Designing a minibinder for a Rahnella tail fiber assembly protein

The starting design is an 80-residue helical minibinder modelled against a tail fiber assembly protein from Rahnella.

Target sequence: MIIMKNFTAKKVEINGMLIGMATDETGADWYESQKNFADDTLKIIFNSDGVIVSMSNDVSSLWPAGNSVAEIAPDAVPDNLDINGGWAFDGKKIIAREYTTAELVELAKNKRDALMAVATAAIAPLQDAVDIADASDDEQESLTVWKKYRVSLNRLDLSLAPDIDWPLLPE

Starting design: MSAAEEVRKLQREISELIVELKKNPDDEEVIKKLKEAREELKFVVLTGEFTPEELKQLKANIPGGFFGNNDEVYEKLKKQ

Here is the predicted structure of the unmutated complex.
Amino acid sequence: MIIMKNFTAKKVEINGMLIGMATDETGADWYESQKNFADDTLKIIFNSDGVIVSMSNDVSSLWPAGNSVAEIAPDAVPDNLDINGGWAFDGKKIIAREYTTAELVELAKNKRDALMAVATAAIAPLQDAVDIADASDDEQESLTVWKKYRVSLNRLDLSLAPDIDWPLLPE
Amino acid sequence: MSAAEEVRKLQREISELIVELKKNPDDEEVIKKLKEAREELKFVVLTGEFTPEELKQLKANIPGGFFGNNDEVYEKLKKQ
């Protein structure tokens, strides 16, 4: 199983085209090395903390610069493996990891931002109906519910992650 | 086929063409194919629909050699 560590990158110009080149710490070229990987293995990209940040069965879809690459046998791939930061490579195998406090806060921020976008999209047409004096009673009630939801999201203290009291998503 | 599958196929093609270009830097057919594949990859990324998981994968690969000097691809993927 292949491990290639600590890729660095540079851009080179070939016939007027910028081509990204990446080499690992031994000087091995990424594009030339791709033929060495087996077709039926998982390829993972992991950072300097060992956290898995990308993966593919097709090595040609990966860009490893700034990170490291490992080849993982199919029977050694954990169920539910993802690239959300909960998995790491310890030099031999894929392991589960706990999120840091900073990571938990960032996950909460991403969740709030996504819910804020949902609320804003729901509010816009309802607000338009009110603004032209054509809102039904149901539309006015829905507008109030969505606005209360958005206010509640904005008031959350995300530093308390993961212990956040998320408001219920309106219907 | 899905936009994510098209991206994967184009990334494979681009990787193979880069290997060939390094062997034969003046091969006009390889240069033409590489330019075309990069433009098609840009089009698929800018117009395609991706799941949240697929977007995380694409963002992990943005600084790669696949796109060349394509700031608008970076900006779209950052916003999603």
């Amino acid at each position: 199983m292949i491990i290639m560590k600590n890729f660095t990158a540079k851009k080179v110009e070939i016939n007027g085209m910028l081509i990204g080149m990446a080499t690992d710490e031994t000087g091995a070229d990424w594009y030339e090395s791709q033929k060495n990987f087996a077709d039926d293995t998982l390829k993972i990209i992991f950072n300097s903390d060992g956290v898995i940040v990308s993966m593919s069965n097709d090595v040609s879809s990966l860009w490893p610069a700034g990170n490291s690459v490992a080849e993982i046998a199919p029977d050694a791939v954990p169920d539910n493996l993802d690239i959300n930061g909960g998995w790491a490579f310890d030099g031999k195998k894929i392991i589960a990891r706990e999120y840091t406090t900073a990571e938990l806060v960032e996950l909460a921020k991403n969740k709030r931002d996504a819910l804020m976008a949902v609320a804003t999209a729901a509010i816009a047409p309802l607000q338009d109906a009110v603004d032209i004096a054509d809102a039904s009673d149901d539309e006015q009630e829905s507008l109030t519910v969505w606005k209360k939801y958005r206010v509640s999201l904005n008031r959350l203290d995300l530093s308390l992650a993961p212990d956040i009291d998320w408001p219920l998503l309106p219907e | 086929m899905s936009a994510a599958e098209e991206v994967r196929k184009l990334q494979r093609e681009i990787s193979e063409l880069i290997v060939e270009l390094k062997k034969n830097p003046d091969d006009e057919e390889v240069i033409k194919k590489l330019k075309e594949a990069r433009e098609e990859l840009k089009f698929v990324v800018l117009t395609g629909e991706f799941t949240p998981e697929e977007l995380k994968q694409l963002k992990a690969n943005i600084p790669g050699g696949f796109f060349g000097n394509n700031d608008e691809v970076y900006e779209k993927l950052k916003k999603q």

Binder helix 1 runs from target D58, S60 and S61 across Y31 and I19 to I14. Helix 2 rests on target M17, while helix 3 reaches target S54, M55, W63 and I83. All structures and binding effects here are model predictions, and experiments might show otherwise.

Substitutions are always in the binder. Each mutant is built from, and compared with, the working design, the best so far.

1. Problem: Q57 hydrogen-bonds to target S54 and the M55 backbone, and P63 grazes target W63. What do Q57V and P63V do? Solution: The pair is computed to be unfavorable and is dropped. V57 only brushes the target, and V63 makes no lasting contact. Losing the amide's hydrogen bonds may be responsible, though neither substitution is tested alone.

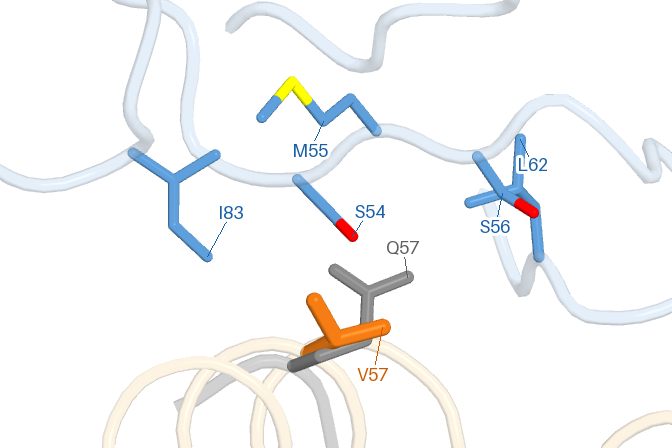
Q57V near target S54, M55 and I83, with the old side chain gray, the new one orange and target residues blue. Here and below, any dashes link polar atoms that lie close in one sampled model; a bond that most other predictions lack is treated as absent in the text.

2. Problem: L34, in helix 2, lies against target M17. How does L34A fare? Solution: It is predicted to be neutral and is not kept. Alanine still reaches target M17, so leucine's bulk seems dispensable.

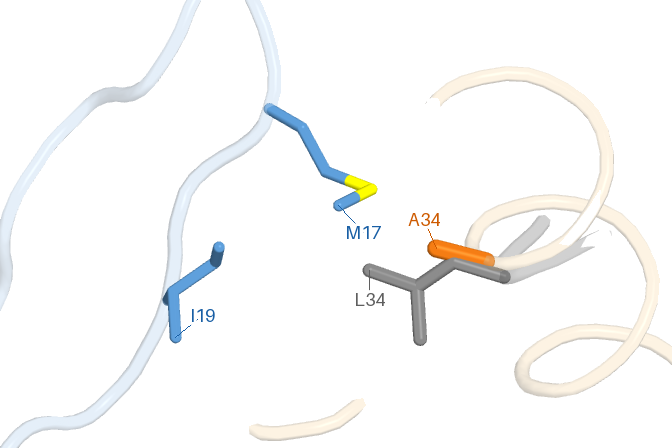
L34A beside target M17 and I19.

3. Problem: N61, in helix 3, hydrogen-bonds to the backbone of target S61 and W63. What follows from N61Q? Solution: The prediction barely moves, so asparagine stays. The longer amide keeps only the bond to target S61, suggesting that the other matters little.

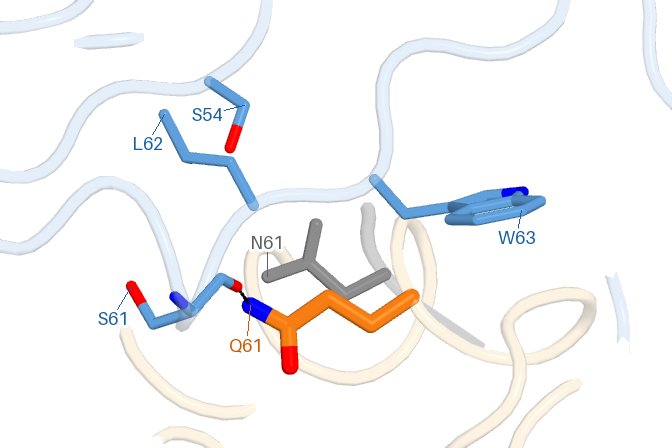
N61Q near target S61, L62 and W63.

4. Problem: What if N61Y replaces that same backbone-bonding amide with an aromatic ring? Solution: This is a predicted gain, and the mutant becomes the working design. Y61 packs against target S61, while binder S15 and the R12 backbone gain hydrogen bonds to target Q34 and S60, respectively. The ring may help by covering surface and settling helix 1.

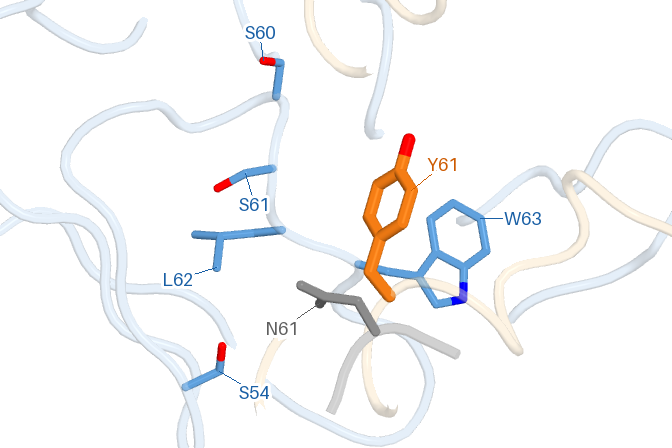
N61Y near target S60, S61 and W63.

5. Problem: R12 pairs with target D58, S15 touches target Y31 and Q34, L21 meets target I14, and I31 meets target N15 and M17. What do R12Q, S15P, L21K and I31V do together? Solution: They are predicted to be severely damaging and are discarded. No reliable binding pose emerges. Proline could disrupt helix 1, and lysine suits a hydrophobic partner poorly, but the effects cannot be separated.

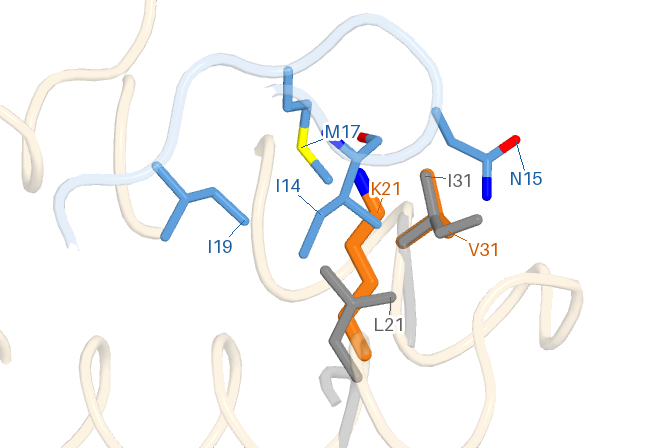
L21K and I31V, overlaid on the working design's pose, near target I14, N15 and M17.

6. Problem: R8 skims target D58, I18 and V19 cover target Y31, and K56 bonds to the target I83 backbone. How do R8M, I18V, V19T and K56F fare? Solution: A large predicted loss rules them out. M8 packs against target D58, but V18 loses isoleucine's contact with target I19, T19 hardly reaches target Y31, and F56 packs without hydrogen-bonding. Thinner hydrophobic packing and the missing bond may both contribute.

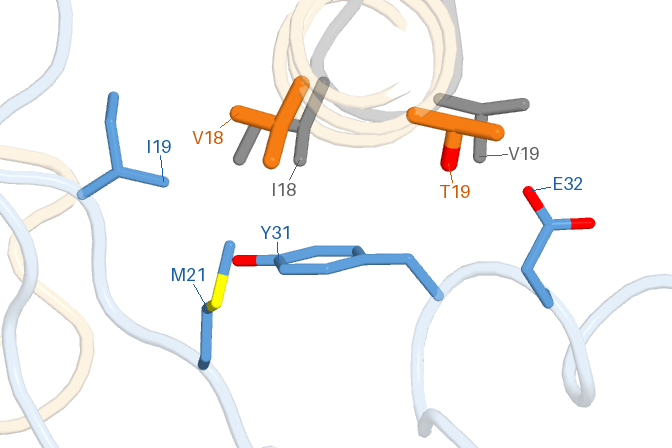
I18V and V19T near target I19, M21 and Y31.

7. Problem: Q11 lies against target S61, and K56 both packs and bonds at target I83. What comes of Q11S with K56T? Solution: The mutant is computed to be strongly unfavorable and is set aside. S11 only grazes the target, while T56 keeps the packing but loses the bond. Either replacement may be too short.

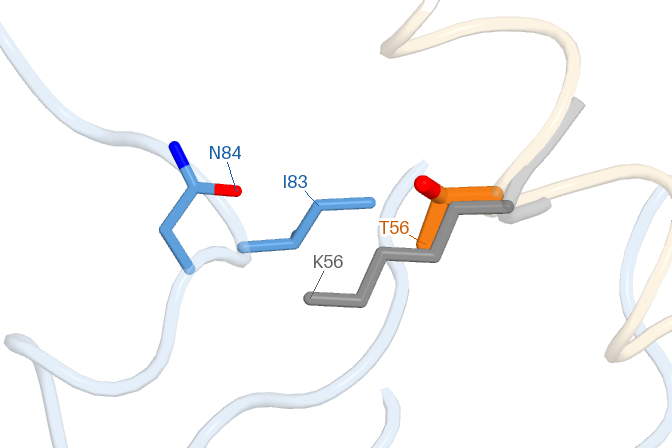
K56T near target I83 and N84.

8. Problem: P63, in helix 3, skims target W63, and loop residue N69 has no stable partner. What do P63A and N69E bring? Solution: They are predicted to be advantageous, and both are carried forward. The A63 backbone bonds to target K11, though E69 stays unengaged and some contacts elsewhere disappear. Removing proline frees a backbone NH and may relax the helix, but credit cannot be assigned.

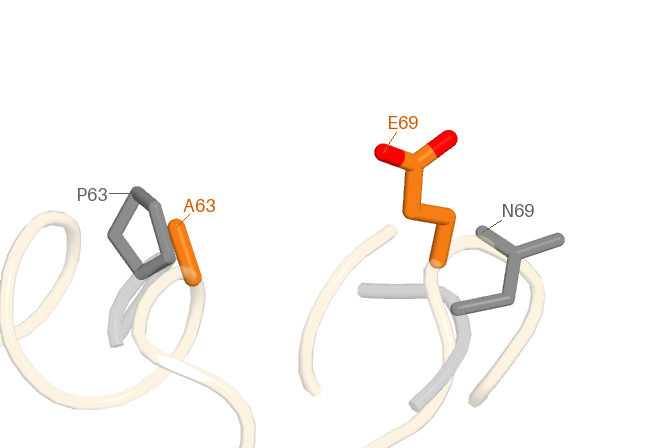
P63A and N69E, with no target residue close enough to be drawn.

9. Problem: K35, in helix 2, now bonds to the target N15 backbone and touches target M17. What does K35Q do? Solution: It is computed to be neutral, and lysine remains. Q35 keeps only the packing on target M17, so the bond and charge appear optional.

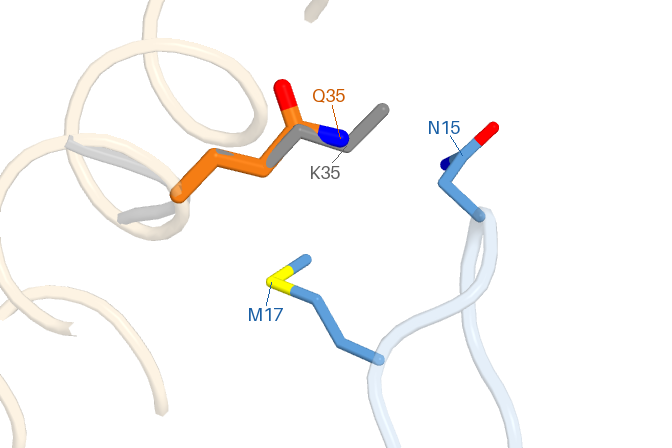
K35Q beside target N15 and M17.

10. Problem: R12 pairs with target D58, K35 and R38 flank target M17, and F67 grazes target L18. What about R12Q, K35L, R38I and F67M? Solution: The set is predicted to be tolerated, without gain, and is not adopted. The salt bridge goes, L35 and I38 still cover target M17, and the M67 backbone bonds to target K11. These positions seem permissive, although gains could be masking losses.

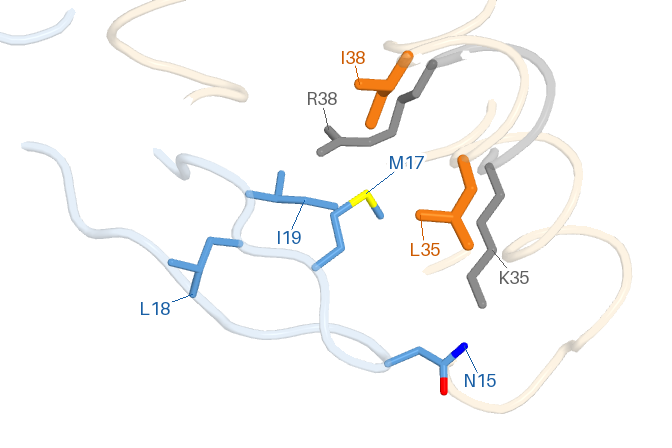
K35L and R38I near target N15, M17 and L18.

11. Problem: K22 pairs with target D29, D26 has no steady partner, Q57 bonds to target S54 and M55, and G65 bonds backbone to backbone with target G20. How do K22Q, D26N, Q57N and G65V fare? Solution: The combination is computed to be favorable and becomes the working design. Q22 hydrogen-bonds to target D29, N26 stays free, and N57 and V65 preserve the old bonds. V65 also packs against target W63, and binder K56 gains a bond to the target V53 backbone. Adding contacts while keeping polar ones may explain the result.

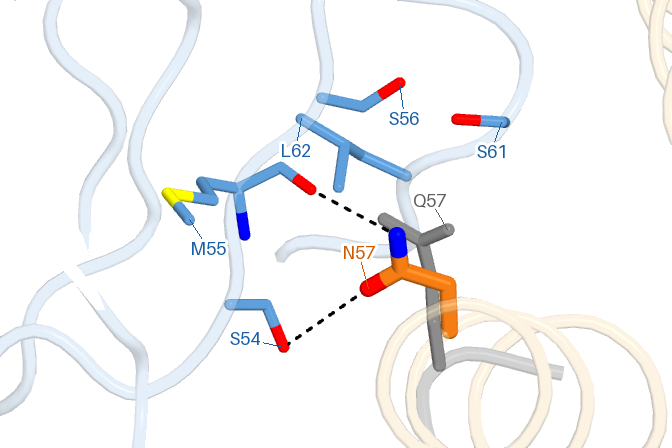
Q57N near target S54, M55 and S56.

12. Problem: R8 now pairs with target D58, while Q11 touches target S60 and S61, L21 target I14, and E53 target I83. What follows from R8L, Q11H, L21K and E53S? Solution: The predicted loss is large, and none is kept. The model cannot place the binder with confidence. Disturbing contacts at both ends of helix 1 is a plausible cause.

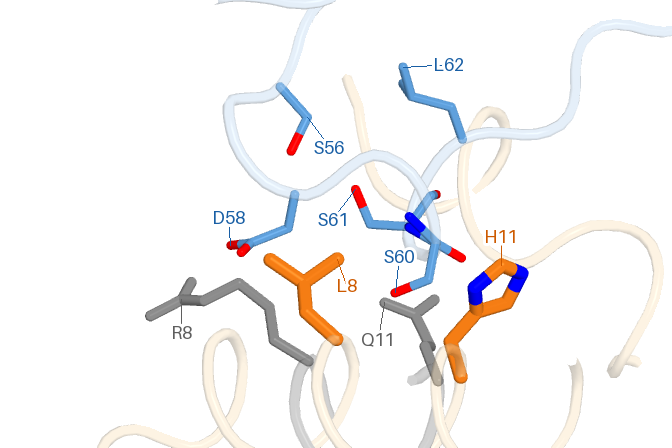
Q11H and R8L, overlaid on the working design's pose, near target D58, S60 and S61.

13. Problem: S15 hydrogen-bonds to target Q34, and the G64 backbone to target K11. What do S15M and G64L do? Solution: They are predicted to be highly damaging and are dropped. L64 reaches target W63, but both bonds vanish, along with several other helix 1 contacts. Larger side chains may push the binder out of position.

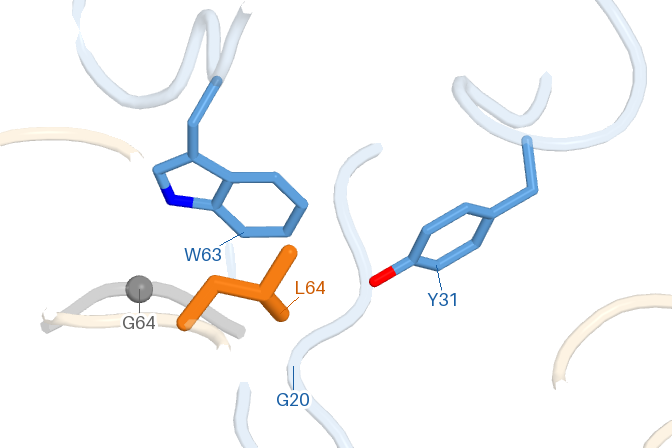
G64L near target G20, Y31 and W63.

14. Problem: Q11 meets target S60 and S61, L21 and, faintly, P25 meet target I14, and K35 meets target M17. How do Q11A, L21A, P25E and K35E fare? Solution: Computed to be very unfavorable, they are discarded. No dependable pose is found. Trimming positions 11 and 21 may remove needed packing, though the new negative charges could also matter.

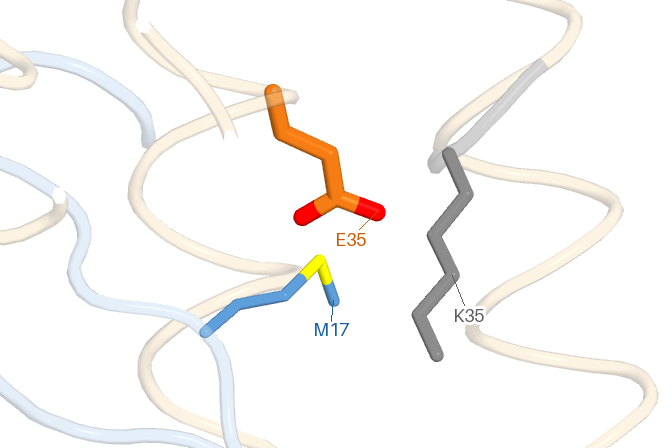
K35E, overlaid on the working design's pose, beside target M17.

15. Problem: G64 bonds through its backbone to target K11. What does G64Q do alone? Solution: It gives a predicted loss, so glycine stays. Q64 contacts target G20, Y31 and W63, but the bond to target K11 goes, as does that between binder V65 and target G20. Despite its added contacts, the side chain probably displaces a close backbone fit.

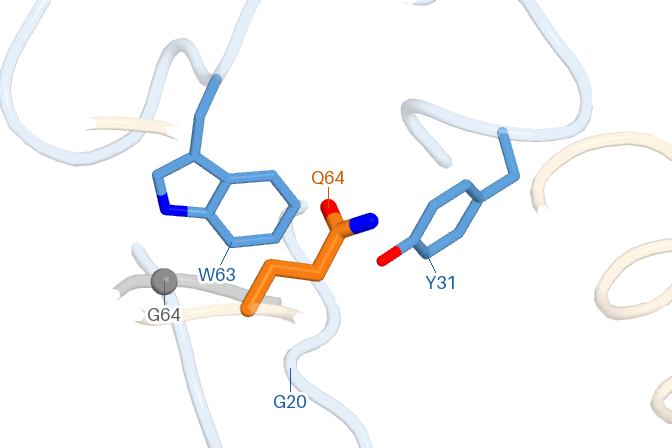
G64Q among target G20, Y31 and W63.

16. Problem: A60, in helix 3, just brushes target W63. What comes of A60Y? Solution: The predicted effect is negligible, and alanine remains. The ring only skims target V53 and W63, so it probably buries little surface.

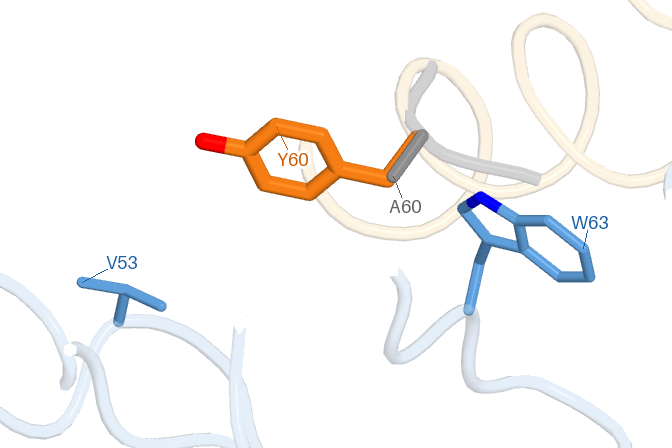
A60Y near target V53 and W63.

17. Problem: R38 touches target M17, while V65 bonds to target G20 and packs against target W63. What do R38E and V65A do? Solution: They are predicted to be tolerated but bring no gain and are not kept. E38 loses steady contact, and A65 still touches target W63 without the backbone bond. The contacts do not explain why these losses cost so little.

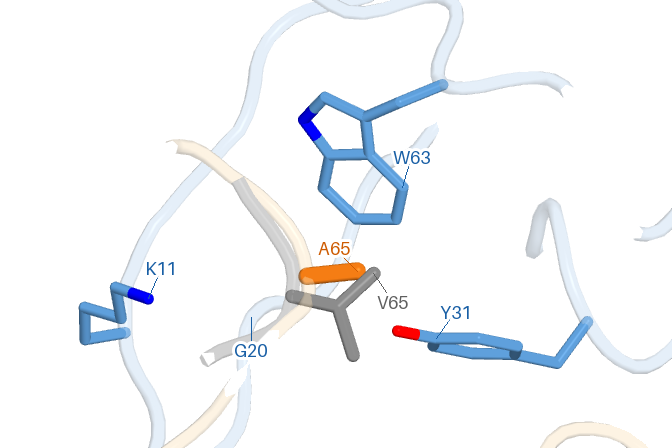
V65A near target G20, Y31 and W63.

The best design is mutant 11, a large predicted gain over the start with a confidently modelled interface. It carries K22Q, D26N, Q57N, N61Y, P63A, G65V and N69E.

Final design: MSAAEEVRKLQREISELIVELQKNPNDEEVIKKLKEAREELKFVVLTGEFTPEELKNLKAYIAGVFFGENDEVYEKLKKQ

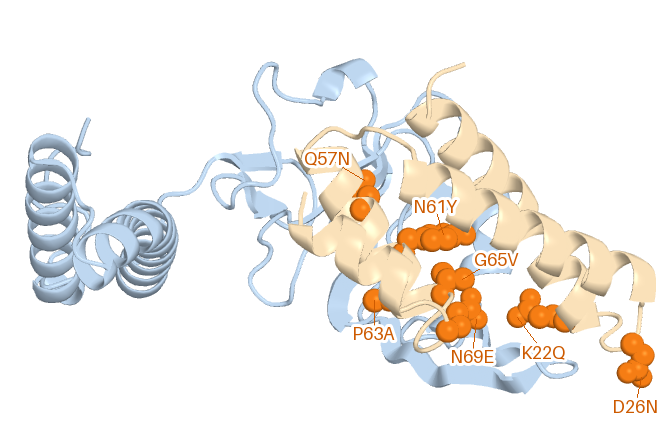
The final complex, with the target pale blue, the binder pale orange and side chains that differ from the start as orange spheres.

The predictions favor hydrophobic binder residues at 18, 19 and 21 over target I19, Y31 and I14, with Q11 and a small, polar S15 along the same helix. In helix 3, they favor K56 and an amide at 57 for hydrogen bonds around target V53 to M55 and I83. Most of this evidence comes from combined substitutions. Single substitutions support tyrosine at 61 and glycine at 64, whereas positions 34, 35 and 60 look permissive. The changes to avoid, by these predictions, are bulk at 64, proline or bulk at 15, shortening Q11 or K56, and making L21 small or charged.